Reading a nanobody interface through its mutations

The target is a DUF6916 domain-containing protein from Pseudomonadota: MLQQVHSRHFQPLLGQTGSLTLPDGSRLPVRFETLEETPRAKLPNIERMPFSVELNSLESTPFVDGLCELEVPELGKIEGVFVSRMPPMGRDPALGYFYIAFN

Our starting binder is a nanobody: QWQLVESGGGLVQAGGSLRLSCTASGFTYDIAAMGWYRQTAGNEREWVALIIGPFFKLYADSVKGRFTISRDNAKNTVYLQMNSLKPEDTAVYYCTATELDRRGYGGRYWGQGTPVTVSS

The site spans several target strands and neighbouring loops. The binder's CDR1 rests on target F82, CDR2 reaches across target L43, S52 and Y99, and CDR3 runs alongside target D65 to L67. Numbering is sequential along each chain, and every mutation is in the binder. All structures and changes in binding here are computed, and none has been checked by measurement.

True or false: G106R with R108L would outperform the starting design? False, it is predicted to underperform, so we keep the start. Binder G106 makes a backbone hydrogen bond with target D65, while R108 forms a salt bridge to that aspartate and hydrogen bonds to target S84 and the R85 backbone. The variant cannot be placed reliably, but leucine could not supply those polar contacts.

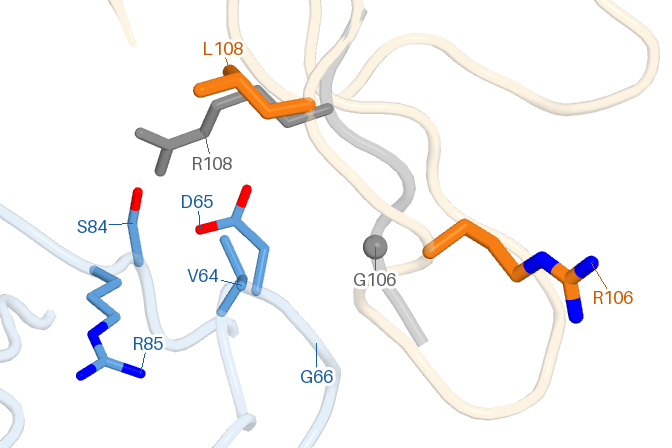
G106R and R108L overlaid near target D65, S84 and R85, with old side chains gray, new ones orange and target residues blue. In every panel, a dashed line is a polar contact in that particular model; only those that persist from model to model count as bonds in the text.

Gain, loss or no change from F55N with L58F? A large predicted gain, making this the best design so far. Binder F58 keeps leucine's contact with target Y99 and adds S52, while N55 only grazes target R40 to L43, where phenylalanine lay against L43. Binder Y105 loses its contact with target F63 and a hydrogen bond to D24. The ring at 58 may fill its space better, though this trial cannot divide the credit.

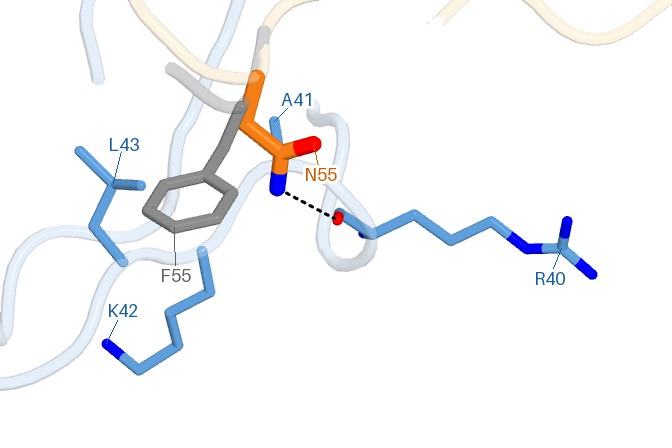
F55N beside target R40, A41, K42 and L43.

Is binding preserved with L100V? Preserved and improved, by prediction, so we carry valine forward. It still meets target L67 and F82 but gives up G66. A shorter hydrophobic side chain may fit more comfortably, although the contacts alone do not explain the gain.

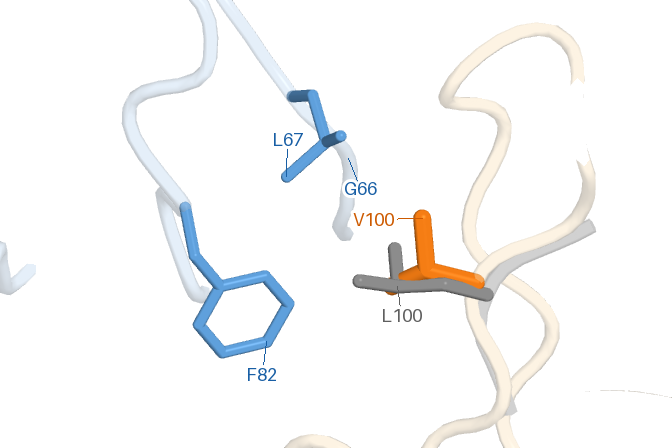
L100V beside target G66, L67 and F82.

What is the impact of F58S with Y105I? Predicted binding strength falls sharply. Binder S58 keeps target Y99 but loses S52, and I105 only brushes target P23 and D65, whereas tyrosine lay against P23 and D24. Binder P54 also loses target L43. Packing thins in both loops, so we cannot blame either mutation alone.

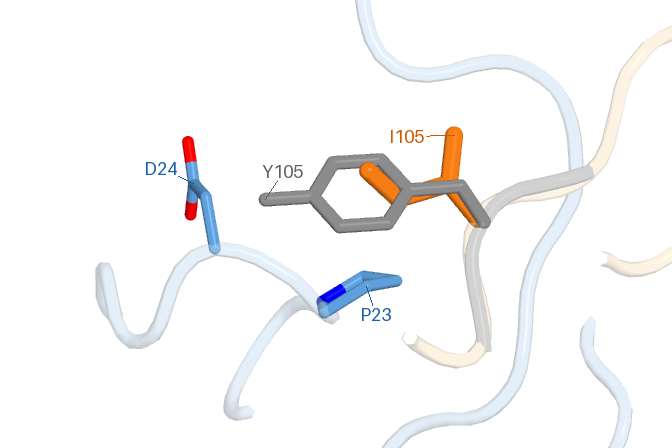
Y105I beside target P23 and D24.

True or false: D30R with K57P would beat the best design so far? True, in the prediction, and both are carried forward. Neither old residue has a steady target contact. Now R30 grazes target L67, P57 grazes target R40, and framework W47 gains target Y99. Proline might steady CDR2, but the two mutations are not tested separately.

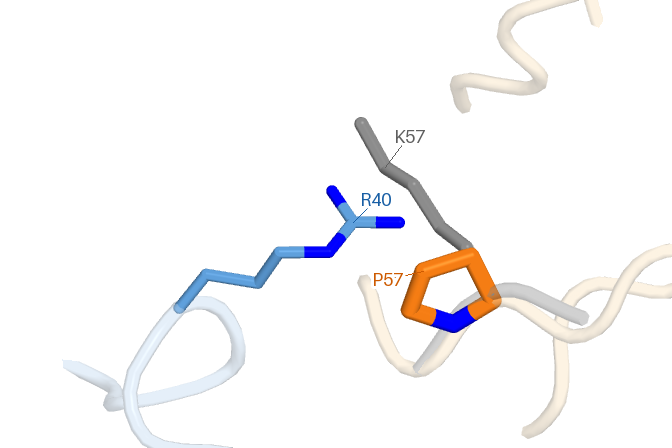
K57P beside target R40.

Does Y105Q bring gain, loss or no change? Essentially no predicted change, so tyrosine stays. Glutamine trades the ring's packing against target P23 and D24 for a light touch on P23 and D65, suggesting that this packing contributes little.

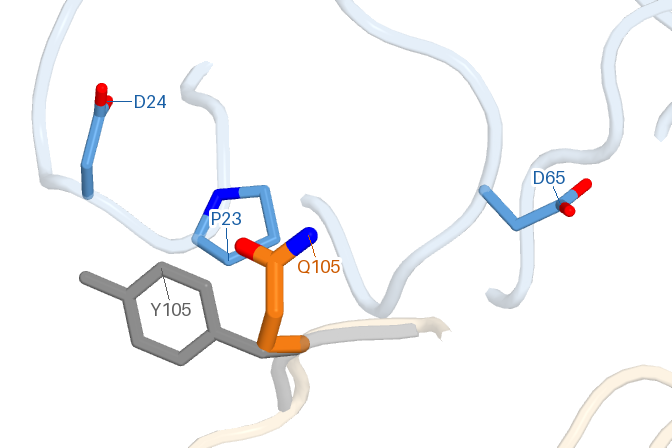
Y105Q beside target P23, D24 and D65.

Is binding preserved with N55D and F58I? No, it is predicted to be greatly reduced, with no dependable pose. In the best design so far, N55 hydrogen bonds to target N103 and the A41 backbone, and F58 lies against target S52, Y99 and A101. Aspartate adds charge and lacks asparagine's hydrogen bond donor, while isoleucine lacks the ring. Either could matter.

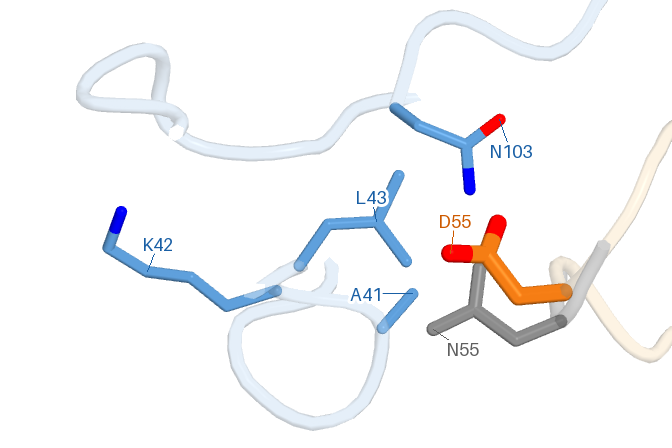
N55D overlaid near target A41, K42, L43 and N103.

What does R108N do to binding strength? It causes a large predicted decrease. Arginine's bonds to target D65, S84 and R85 disappear, asparagine finds no steady partner, and the binder sits differently. We can infer that arginine's reach and positive charge help anchor the complex.

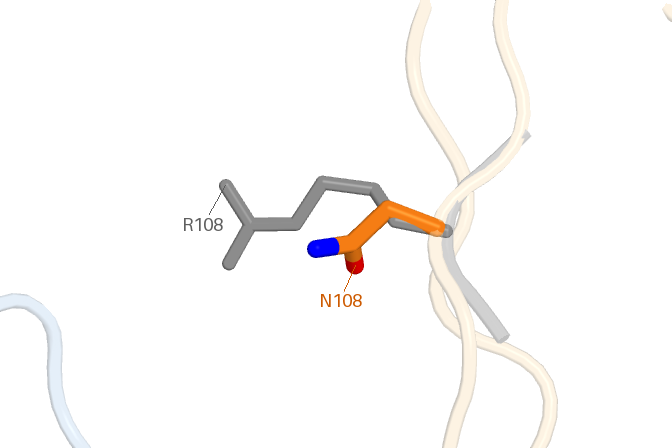
R108N, with the old binder laid onto the new pose.

True or false: F58I alone would outperform the best design so far? False, it is expected to underperform. Isoleucine retains target Y99 but loses S52 and A101. Binder W47, P54 and N55 also lose packing on target M89, L43 and A41, respectively, so the broad ring may help seat the surrounding surface.

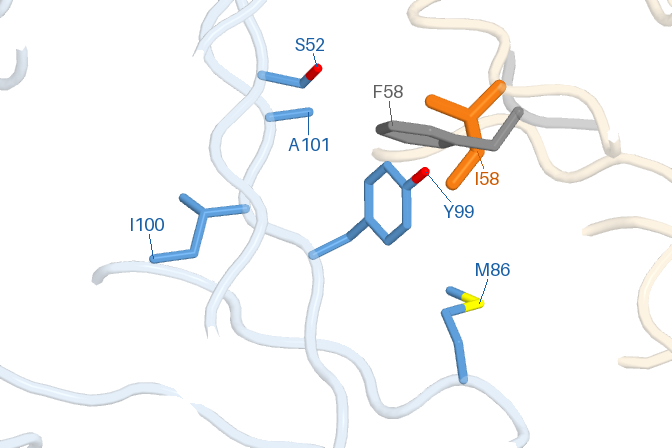
F58I beside target S52, Y99 and A101.

Gain, loss or no change from Y105N? No real change is predicted, and we keep tyrosine. Asparagine only skims target P23 and D65, so the ring's contact with target P23 and D24 again looks dispensable.

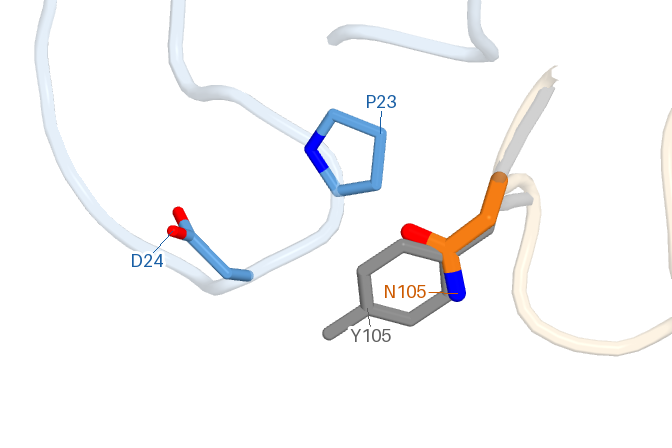
Y105N beside target P23 and D24.

Does binding hold up when A33Y joins Y105N? No, predicted binding drops steeply, and the pose is uncertain. Since Y105N alone is tolerated, suspicion falls on A33Y. Binder A33 sits against target F82, where there is probably too little room for tyrosine.

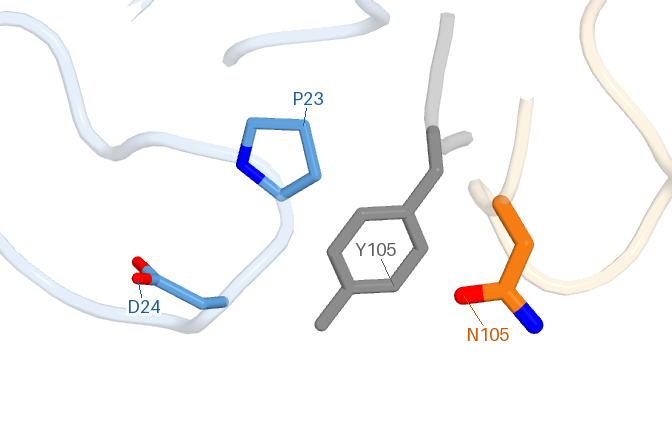
Y105N overlaid near target P23 and D24.

How does G104A affect binding strength? It decreases greatly in the prediction. Binder G104 shares a backbone hydrogen bond with target L67, and the variant has no reliable placement. Even a methyl group may crowd this pairing or disfavor a backbone shape that glycine adopts easily.

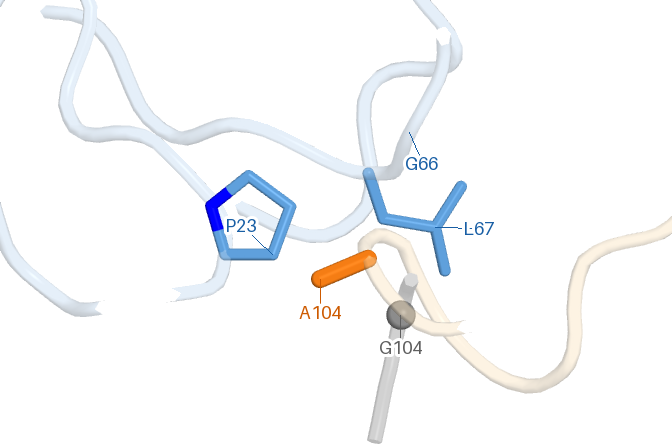
G104A overlaid near target P23, G66 and L67.

True or false: G104R with G106R would improve on the best design so far? False, it is predicted to do far worse. These glycines pair with the backbone of target L67 and D65. We have no trustworthy new pose to inspect, but bulky arginines plausibly obstruct that close approach.

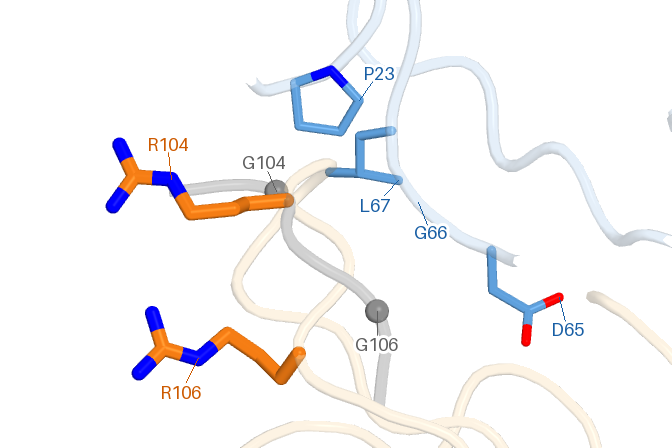
G104R and G106R overlaid near target P23, D65, G66 and L67.

Should we expect gain, loss or no change from N55Y with Y105N? A predicted loss. Binder Y55 keeps target L43 but forfeits the hydrogen bonds to target A41 and N103, and binder P54 slips off L43. Binder N105 makes the same faint contacts it makes alone, which points to the missing amide at 55.

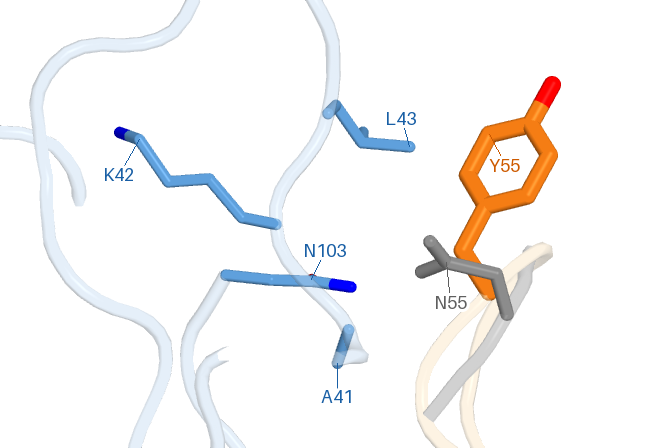
N55Y beside target A41, K42, L43 and N103.

Is binding preserved with Y59N and Y105N? Yes, predicted binding is essentially preserved, though neither mutation is adopted. Binder position 59 merely grazes target R40 with either side chain, and N105 again brushes target P23 and D65. Both positions appear peripheral.

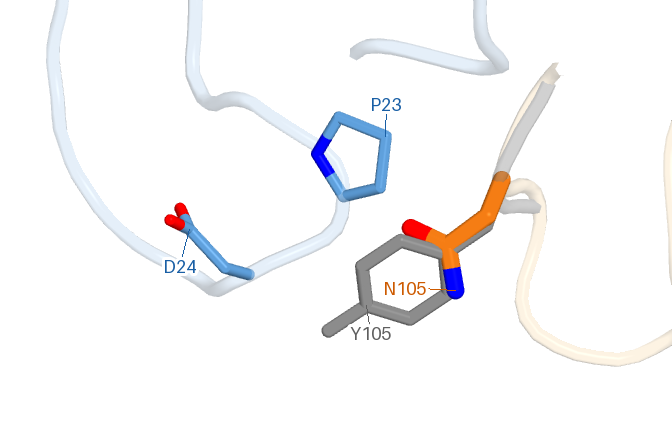
Y105N beside target P23 and D24.

What impact do F58M and R103Y have? Computed binding strength decreases greatly, and the pose changes. Binder M58 leaves target S52, Y99 and A101 for a glancing contact with R85, while Y103 loses arginine's slight touch on target P23. The lost ring at 58 seems the likelier cause, but neither mutation is isolated.

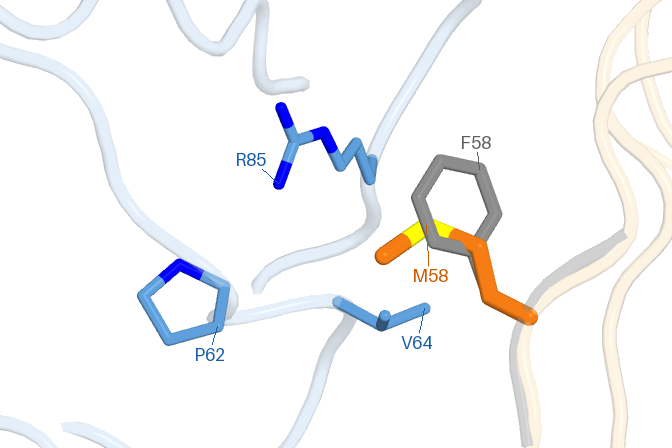
F58M near target P62, V64 and R85, with the old binder laid onto the new pose.

True or false: R30K with Y105N would outperform the best design so far? False, the two are predicted to tie, so nothing is carried forward. Lysine keeps the positive charge but loses arginine's faint contact with target L67, and N105 again skims target P23 and D65. That touch on L67 seems to matter little.

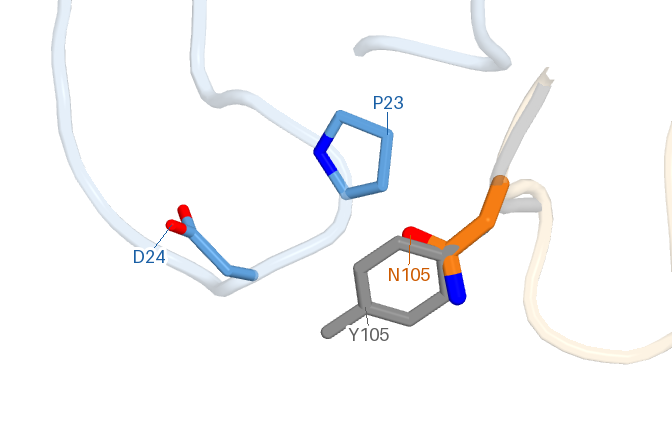
Y105N beside target P23 and D24.

Gain, loss or no change from F56K with F58L? A large predicted loss, without a dependable pose. Binder F56 nestles among target T38, A41, P50 to S52 and A101 to N103, where burying a lysine would probably be costly. Leucine also removes the ring at 58, so the blame may be shared.

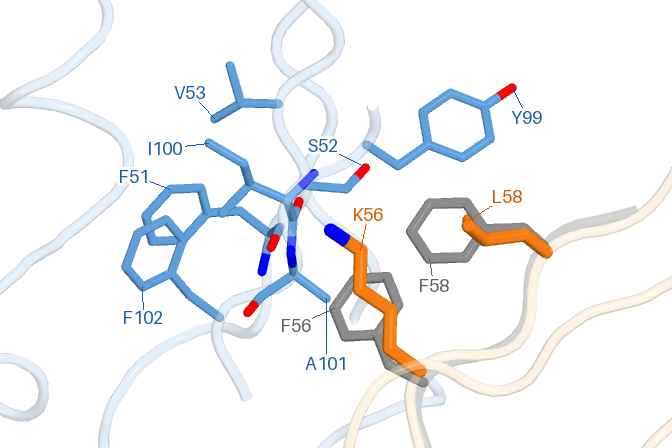
F56K and F58L overlaid near target F51, S52, Y99, A101 and F102.

The best design overall carries D30R, F55N, K57P, L58F and L100V. Its interface is modelled with confidence, and it is predicted to bind far better than the start: QWQLVESGGGLVQAGGSLRLSCTASGFTYRIAAMGWYRQTAGNEREWVALIIGPNFPFYADSVKGRFTISRDNAKNTVYLQMNSLKPEDTAVYYCTATEVDRRGYGGRYWGQGTPVTVSS

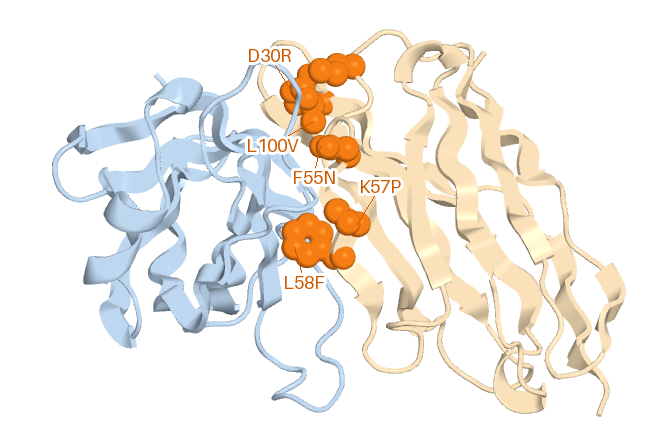
The final complex, with the target pale blue, the binder pale orange and side chains that differ from the start as orange spheres.

So what does this target want from a binder? In CDR2, the predictions favor phenylalanine at 58 against target S52, Y99 and A101, and a small neutral amide at 55 for target A41 and N103. The enclosed F56 also looks worth keeping, though it is never changed alone. In CDR3, they favor arginine at 108 facing target D65, valine over leucine at 100, and glycine for backbone pairing at 104 and probably 106.

Binder positions 59 and 105 tolerate smaller polar residues, and R30 with P57 is favored as a pair. The predictions argue against bulk at 33 beside target F82, side chains on the paired glycines, and giving up the amide at 55, the ring at 58 or the long positive side chain at 108.